The target was a bacterial protein containing a DUF3224 domain. Its site was a surface of β-strands and adjoining loops, addressed here by a helical minibinder of 63 residues. All structures and binding effects described below were inferred by computation, and none was observed experimentally.

Target sequence: MGKSEATGTFEVRLTPAESGDGPIGTLSIDKTFQGDLQGTSVGQMLAFRTPVEGSAGYVAMERVTGTLAGRHGSFTLQHNGLMDRGAPSLAVVVVPDSGTDGLSGLTGTMEIIVSPGRHDYCFHYGLPA

Starting binder sequence: RLSIEELFSKKVSYEEAKEIAKEYLEEEGLEDPDEPAQFFVFLIRVVGFAPSDEELKKYFLGQ

This is the structural model for those sequences.
């Protein structure tokens, strides 16, 4: 198994669900990835805010279809994000065995770096030989 | 006044980031920005999402 790093940018749209009146917010995710990972994704996000300032959380699943290291396929990313009284944490991981075709057996984690008008990613991944 | 770029920096505290977000949302027309500013900070620092002006209006101004 080789371990590699892919970097680039993505465009993202989060769209609140029309029927989301309950305490858990629901949003759809649409991304376009550029750079070492090239493709698009579609997904769903659930978010919950507490009455304690700076404490909230979200989860998401997004299905990516694209090309990585010359291999075409799809895979699923799972997000688990928290803010604990202002202290942020986020994990974005490849769902085990979610890779297809050229990306079968893909594992990994993704870091997201955000700045005004810009979303960068660093994807630490493994692919079987 | 602190710039929007500092909102994206992890060098400022949560409280400083919230105040930057509040000022930004007030300039965009929001009259009661406290809870929206908390969500804006959450989107940036946890979710990794930098909403556009149009998305801010949808999320926070009901447009």
């Amino acid at each position: 198994m080789g371990k590699s790093e892919a970097t680039g940018t993505f465009e993202v749209r989060l769209t609140p669900a029309e029927s989301g009146d309950g305490p858990i917010g629901t949003l759809s995710i649409d991304k376009t990835f550029q750079g070492d990972l090239q493709g698009t994704s579609v997904g769903q996000m659930l978010a919950f805010r507490t009455p304690v300032e700076g404490s909230a959380g979200y989860v998401a699943m997004e299905r990516v279809t694209g090309t990585l290291a010359g291999r075409h396929g799809s895979f699923t990313l799972q997000h688990n994000g928290l803010m604990d009284r202002g202290a942020p944490s986020l994990a974005v991981v490849v769902v085990p065995d979610s890779g297809t075709d050229g990306l079968s057996g893909l594992t990994g984690t993704m870091e997201i770096i955000v700045s005004p008008g810009r979303h960068d990613y660093c994807f630490h991944y493994g692919l079987p030989a | 006044r602190l710039s929007i770029e500092e909102l994206f920096s992890k060098k400022v505290s949560y409280e400083e980031a919230k105040e930057i977000a509040k000022e930004y949302l007030e300039e965009e027309g929001l009259e009661d920005p406290d809870e929206p500013a908390q969500f804006f900070v959450f989107l940036i620092r946890v979710v990794g999402f930098a909403p556009s002006d149009e998305e801010l209006k949808k999320y926070f101004l009901g447009q």

In the starting model, the binder's third helix lay across target Tyr58 and Met83, with target Arg49 and Glu53 nearby. Other binder segments reached target Val12 to Pro16 and Val114 to His119. Each candidate carried binder substitutions made on the working design, the best so far, and was compared with it.

Candidate 1 changed phenylalanine 8 to leucine and alanine 50 to histidine, and the modelled interaction weakened. Binder Phe8 had rested against target Val114, Ser115 and Pro116, whereas the smaller leucine found no lasting contact. Binder His50 only grazed target His119, losing the packing and backbone hydrogen bond that alanine had made. Either loss could have contributed, and neither substitution was kept.

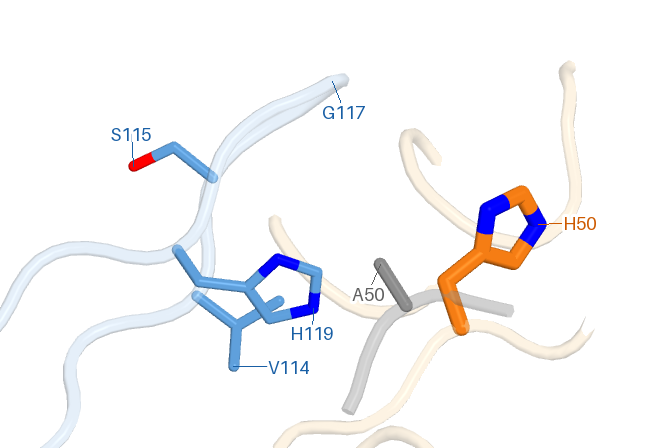
Alanine 50 to histidine near target Val114 and His119, with the old side chain gray, the new one orange and target residues blue. The close-ups each come from a single predicted structure, whose polar contacts are dashed; the discussion ignores those that don't recur across predictions.

Candidate 2, with glutamate 35 to aspartate and phenylalanine 42 to arginine, gave a far weaker modelled interaction and no reliable placement on the target. Binder Glu35 had formed a salt bridge with target Arg49, while binder Phe42 had covered target Ala56, Gly57, Tyr58 and Met83. A shorter acid may have struggled to reach, and arginine would have brought charge onto a largely nonpolar patch. The pair was discarded.

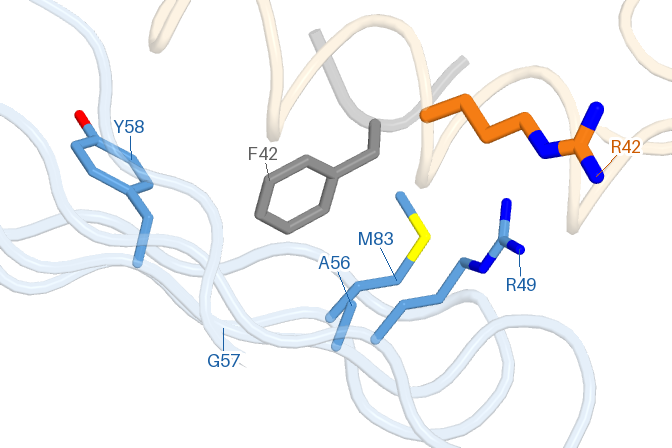
Phenylalanine 42 to arginine, overlaid on the earlier pose, with target Arg49, Tyr58 and Met83.

In candidate 3, valine 46 to leucine and tyrosine 59 to methionine weakened the modelled interaction and were dropped. Binder Leu46 kept valine's partners, target Tyr58, Gly81, Leu82, Met83 and Pro88, but neighbouring binder Phe42 lost target Met83 and met Ala47, suggesting that the larger residue disturbed the packing. Binder Met59 scarcely reached target Leu14 and Pro16, where tyrosine had packed and hydrogen-bonded to the Leu14 backbone.

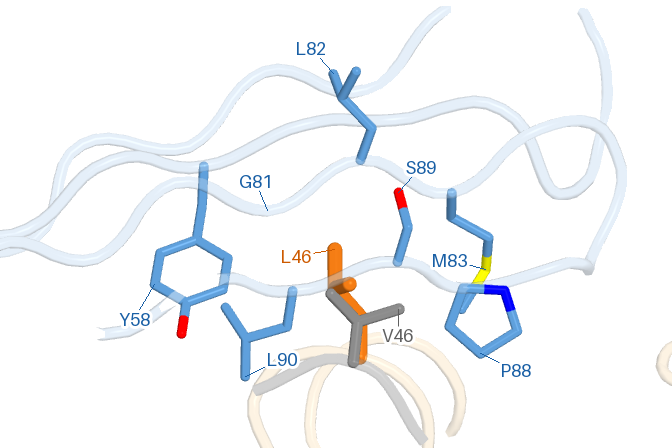
Valine 46 to leucine among target Tyr58, Leu82, Met83 and Pro88.

Candidate 4 combined phenylalanine 8 to tyrosine with glutamate 55 to glutamine, and the modelled interaction grew stronger. Binder Tyr8 preserved the ring's packing on target Val114 to Pro116, and binder Gln55, like the glutamate, only brushed target Val12 and Arg13. The contacts did not explain the gain. This became the working design.

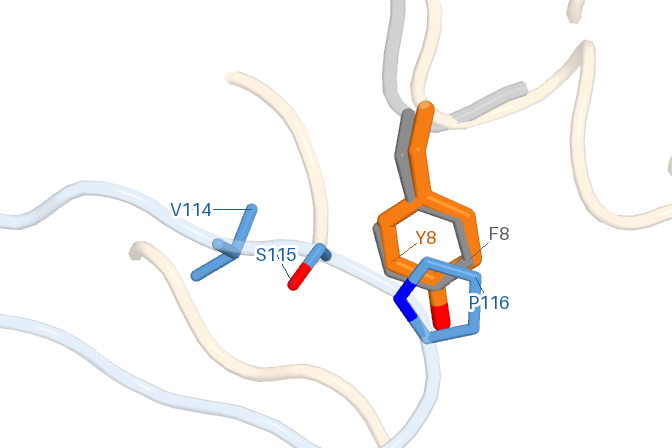
Phenylalanine 8 to tyrosine against target Val114, Ser115 and Pro116.

Lysine 18 to serine and phenylalanine 49 to isoleucine, in candidate 5, left the modelled interaction essentially unchanged. Binder Ser18 replaced a salt bridge to target Glu53 with a hydrogen bond, and binder Ile49 still packed on target Val12 and Leu14. An aliphatic side chain apparently could serve this hydrophobic spot as well as a ring. The working design stayed as it was.

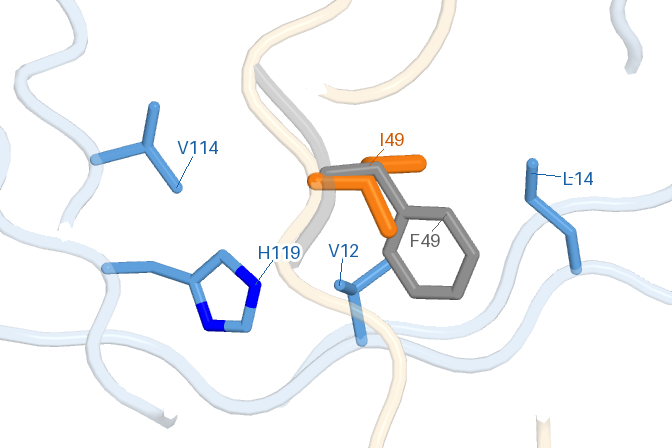
Phenylalanine 49 to isoleucine beside target Val12 and Leu14.

Candidate 6 carried isoleucine 44 to leucine and arginine 45 to lysine; its modelled interaction was weaker. Binder residue 44 remained marginal to target Val114, and lysine lay on target Pro88 as arginine had. Binder Glu35 lost its packing on target Arg49, but nothing local accounted for the decline. Both substitutions were set aside.

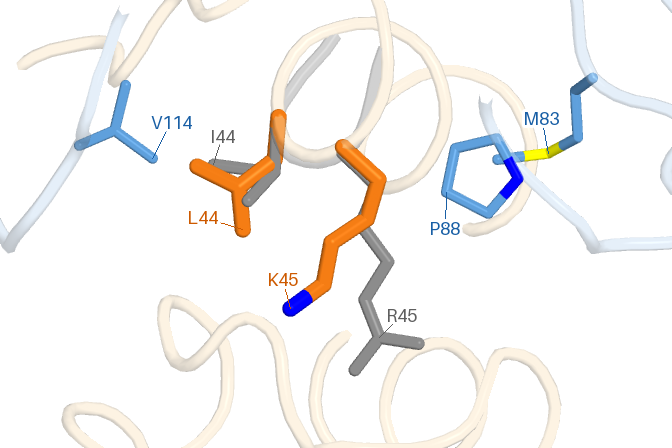
Arginine 45 to lysine and isoleucine 44 to leucine, with target Met83, Pro88 and Val114.

With phenylalanine 42 to leucine and tyrosine 59 to tryptophan, candidate 7 also had a weaker modelled interaction. Binder Leu42 kept target Ala56 and Met83 and touched Arg49, but gave up Gly57 and Tyr58, probably because it lacked the ring's broad, flat face. Binder Trp59 packed on target Leu14 without tyrosine's hydrogen bond or Pro16 contact. Neither was retained.

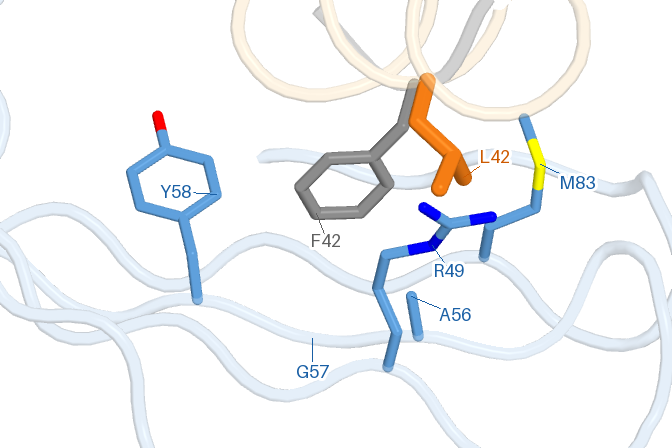
Phenylalanine 42 to leucine near target Ala56, Gly57, Tyr58 and Met83.

Candidate 8 introduced glutamate 5 to leucine, tyrosine 8 to methionine, phenylalanine 42 to tyrosine and leucine 43 to valine. The modelled interaction weakened sharply, and the binder could not be positioned with confidence. Binder residues 5 and 43 had been peripheral, so the changes to the two well-packed rings were likelier causes, though none was isolated. The set was rejected.

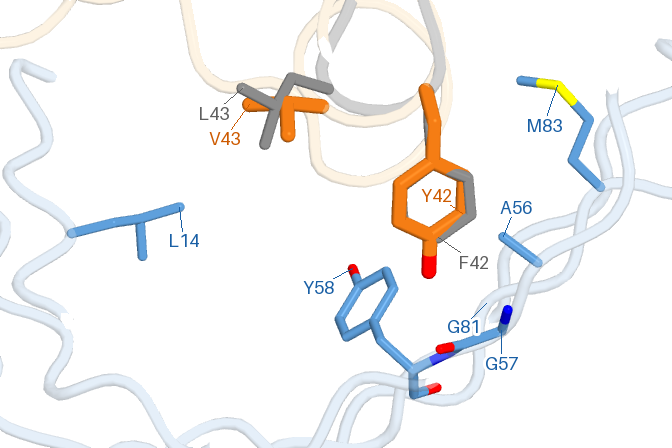
Phenylalanine 42 to tyrosine and leucine 43 to valine, with target Leu14, Tyr58 and Met83.

In candidate 9, glutamine 38 to glutamate and arginine 45 to glutamine strengthened the modelled interaction. Binder Gln38 had simply leaned on target Glu53; glutamate added a salt bridge to target Arg49 and a hydrogen bond to the Gly54 backbone. These plausibly outweighed the repulsion from Glu53. Binder Gln45 maintained the packing on target Pro88 without a charge, and may also have helped. Both entered the working design.

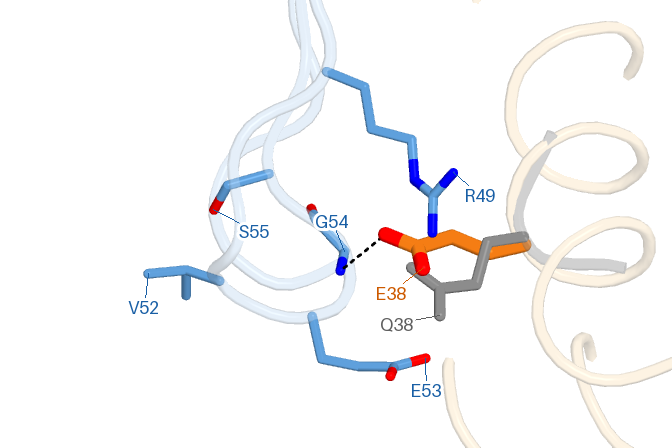
Glutamine 38 to glutamate beside target Arg49, Glu53 and Gly54.

Candidate 10 brought together isoleucine 4 to leucine, tyrosine 14 to tryptophan, lysine 18 to tyrosine and glutamate 38 to arginine. A much weaker modelled interaction resulted, with no dependable pose. Binder Tyr14 had fitted against target Glu53, Gly54, Met83 and Gly86, where a larger ring may have been crowded. The salt bridges from binder residues 18 and 38 were also forfeited, and arginine could have repelled target Arg49. None was carried forward.

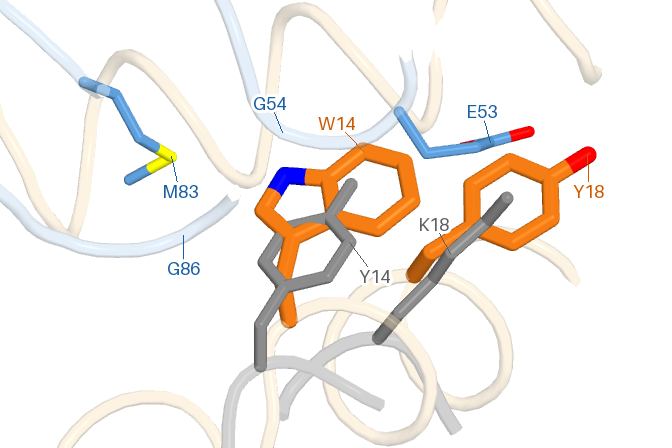
Tyrosine 14 to tryptophan and lysine 18 to tyrosine, with target Glu53, Gly54, Met83 and Gly86.

For candidate 11, isoleucine 4 to valine and isoleucine 44 to methionine made the modelled interaction far weaker. Binder residue 4 lost a faint contact with target Pro116, and residue 44 still only skimmed target Val114. Such small differences did not explain the result, although altered packing within the binder was a possibility. Both isoleucines were restored.

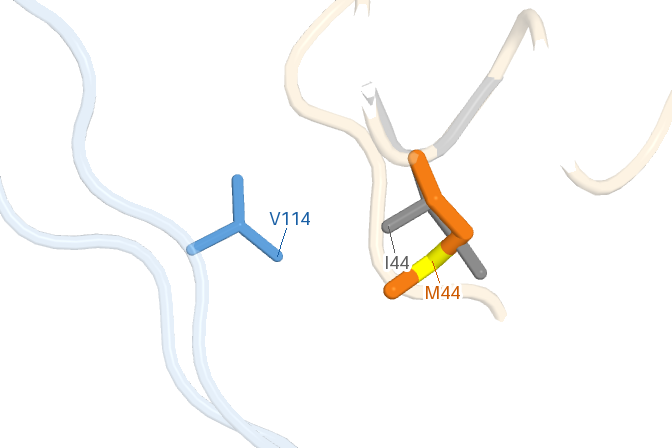
Isoleucine 44 to methionine near target Val114.

Candidate 12 paired lysine 18 to alanine with tyrosine 59 to leucine, and the modelled interaction held about steady. Binder Ala18 no longer engaged target Glu53, while binder Leu59 kept target Pro16 but lost Leu14. Neither the lysine's salt bridge nor the tyrosine's hydrogen bond therefore seemed essential. The working design was not replaced.

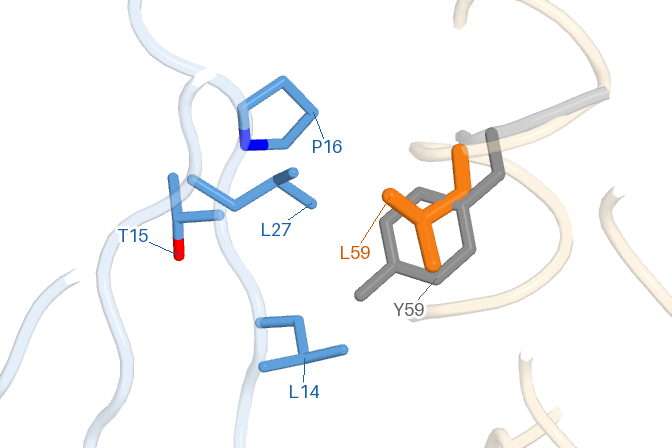
Tyrosine 59 to leucine near target Leu14, Thr15 and Pro16.

Lysine 18 to asparagine and phenylalanine 42 to valine gave candidate 13 a greatly weakened modelled interaction and an uncertain pose. Since binder position 18 had tolerated serine and alanine, suspicion fell mainly on valine, probably too small to span target Ala56, Gly57, Tyr58 and Met83. The pair was not adopted.

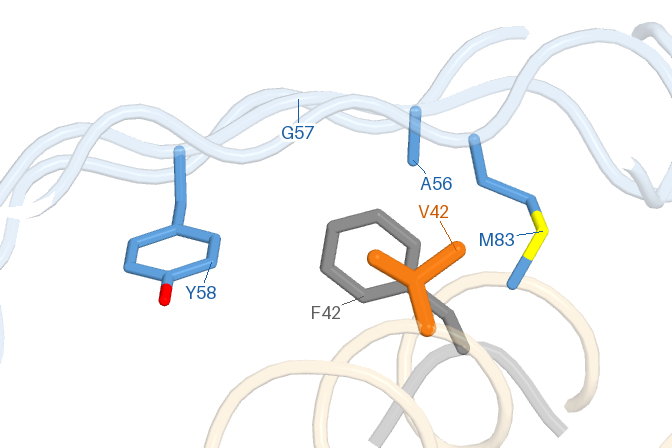
Phenylalanine 42 to valine, with target Ala56, Gly57, Tyr58 and Met83.

Candidate 14 comprised tyrosine 24 to phenylalanine, leucine 30 to valine, phenylalanine 40 to tyrosine and tyrosine 59 to leucine, and the modelled interaction became stronger. Binder residues 24, 30 and 40 had no persistent target contact before or after. Binder Leu59 again held only target Pro16, and binder Val47 lost target Met45. The contacts offered no explanation, leaving an effect on the binder's own fold as a conjecture. All four substitutions joined the working design.

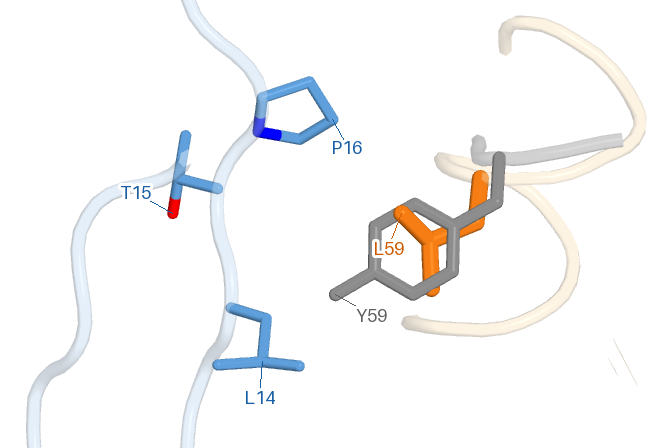
Tyrosine 59 to leucine beside target Leu14 and Pro16.

Candidate 15 changed isoleucine 4 to phenylalanine, glutamate 5 to tyrosine, tyrosine 8 to arginine and glutamate 35 to glycine. Its modelled interaction was far weaker, and no credible pose emerged. The substitutions removed both the binder's ring on target Val114 to Pro116 and one of its acids facing target Arg49, while glycine may have loosened the third helix. All were discarded.

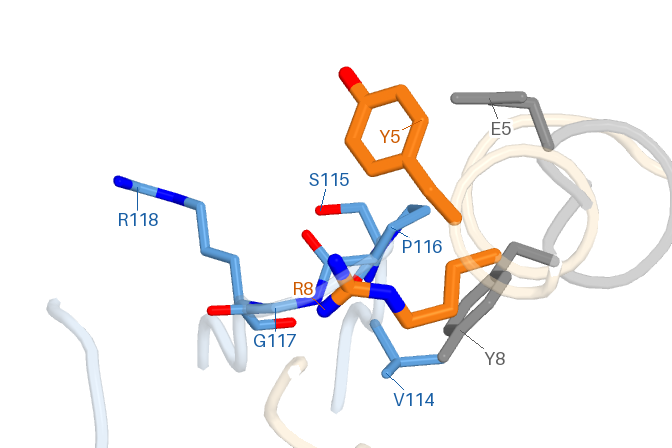
Tyrosine 8 to arginine and glutamate 5 to tyrosine, overlaid on the earlier pose, with target Val114 to Arg118.

In candidate 16, tyrosine 8 to tryptophan and glutamine 45 to glutamate weakened the modelled interaction severely. Binder Trp8 still met target Val114 to Pro116, and binder Glu45 still met target Pro88, so the contacts left the drop unexplained. Extra bulk, or a charge against nonpolar proline, may have been costly. Neither was kept.

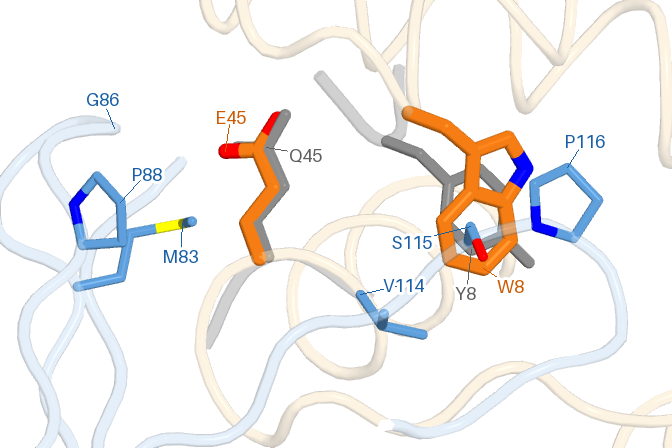
Tyrosine 8 to tryptophan and glutamine 45 to glutamate, with target Pro88 and Val114 to Pro116.

Glutamate 38 to aspartate and alanine 50 to valine left candidate 17 with a weaker modelled interaction. Binder Asp38 lost the salt bridge to target Arg49, presumably through its shorter reach. Binder Val50 kept the backbone hydrogen bond to target His119 and added packing on Val114, yet the pair brought no net benefit and was dropped.

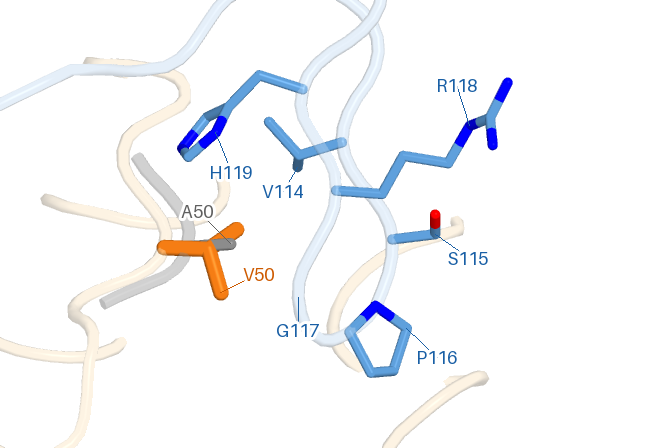
Alanine 50 to valine near target Val114 and His119.

Candidate 18, with glutamate 38 to methionine and phenylalanine 42 to tyrosine, showed a much weaker modelled interaction. Binder Met38 packed on target Glu53 but could not form a salt bridge with Arg49. Binder Tyr42 hydrogen-bonded to the backbone of target Gly57 while losing Tyr58 and Met83, suggesting that the hydroxyl pulled the ring from its nonpolar seat. Both were rejected.

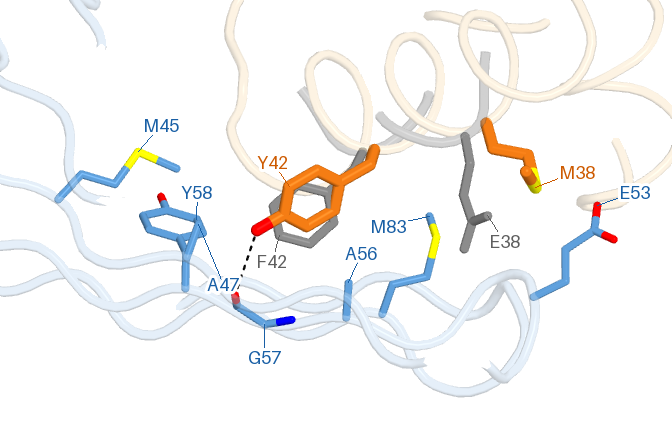
Phenylalanine 42 to tyrosine and glutamate 38 to methionine, with target Glu53, Gly57, Tyr58 and Met83.

In candidate 19, phenylalanine 49 to tyrosine and alanine 50 to tyrosine weakened the modelled interaction. Binder Tyr49 kept its packing and gained a hydrogen bond to the backbone of target Leu14. Binder Tyr50 retained the backbone bond to target His119 but packed on Pro116 and Gly117 instead. The added contacts did not account for the decline, although bulk at position 50 may have been unfavorable. Neither was retained.

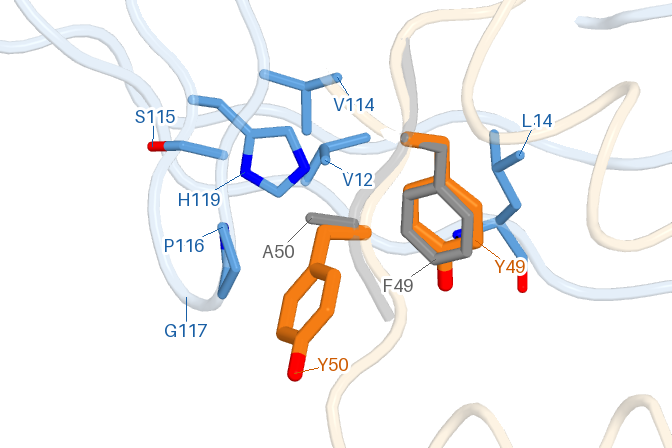
Alanine 50 to tyrosine and phenylalanine 49 to tyrosine, with target Val12, Leu14, Pro116 and His119.

Candidate 14 was the best design overall, and included the substitutions from candidates 4 and 9. Its modelled interaction was far stronger than that of the starting binder, and its interface was predicted with confidence. In this model, binder Gln55 also hydrogen-bonded to the backbone of target Val12.

Final binder sequence: RLSIEELYSKKVSYEEAKEIAKEFLEEEGVEDPDEPAEFYVFLIQVVGFAPSDEQLKKLFLGQ

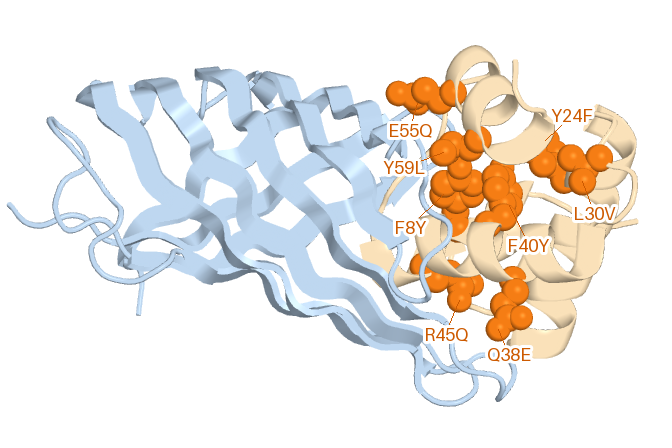
The final complex, with the target pale blue, the binder pale orange and side chains differing from the start as orange spheres.

Because substitutions were always combined, preferences at single positions remained inferences. The predictions favored a nonpolar centre, with binder Phe42 and the compact Val46 on target Tyr58 and Met83, flanked by binder Tyr14. They favored glutamates at binder positions 35 and 38, long enough to reach target Arg49, and neutral glutamine at 45 against target Pro88. At the edges, they favored tyrosine or phenylalanine at binder position 8 on target Val114 to Pro116, a hydrophobic residue at 49 on target Val12 and Leu14, and alanine at 50 beside target His119. Binder position 18 tolerated small residues, and 59 accepted leucine. The modelled interaction weakened in every candidate that replaced binder Phe42, shortened or removed either glutamate facing target Arg49, enlarged binder Ala50, or altered binder Ile4 or Ile44, making these the changes to avoid.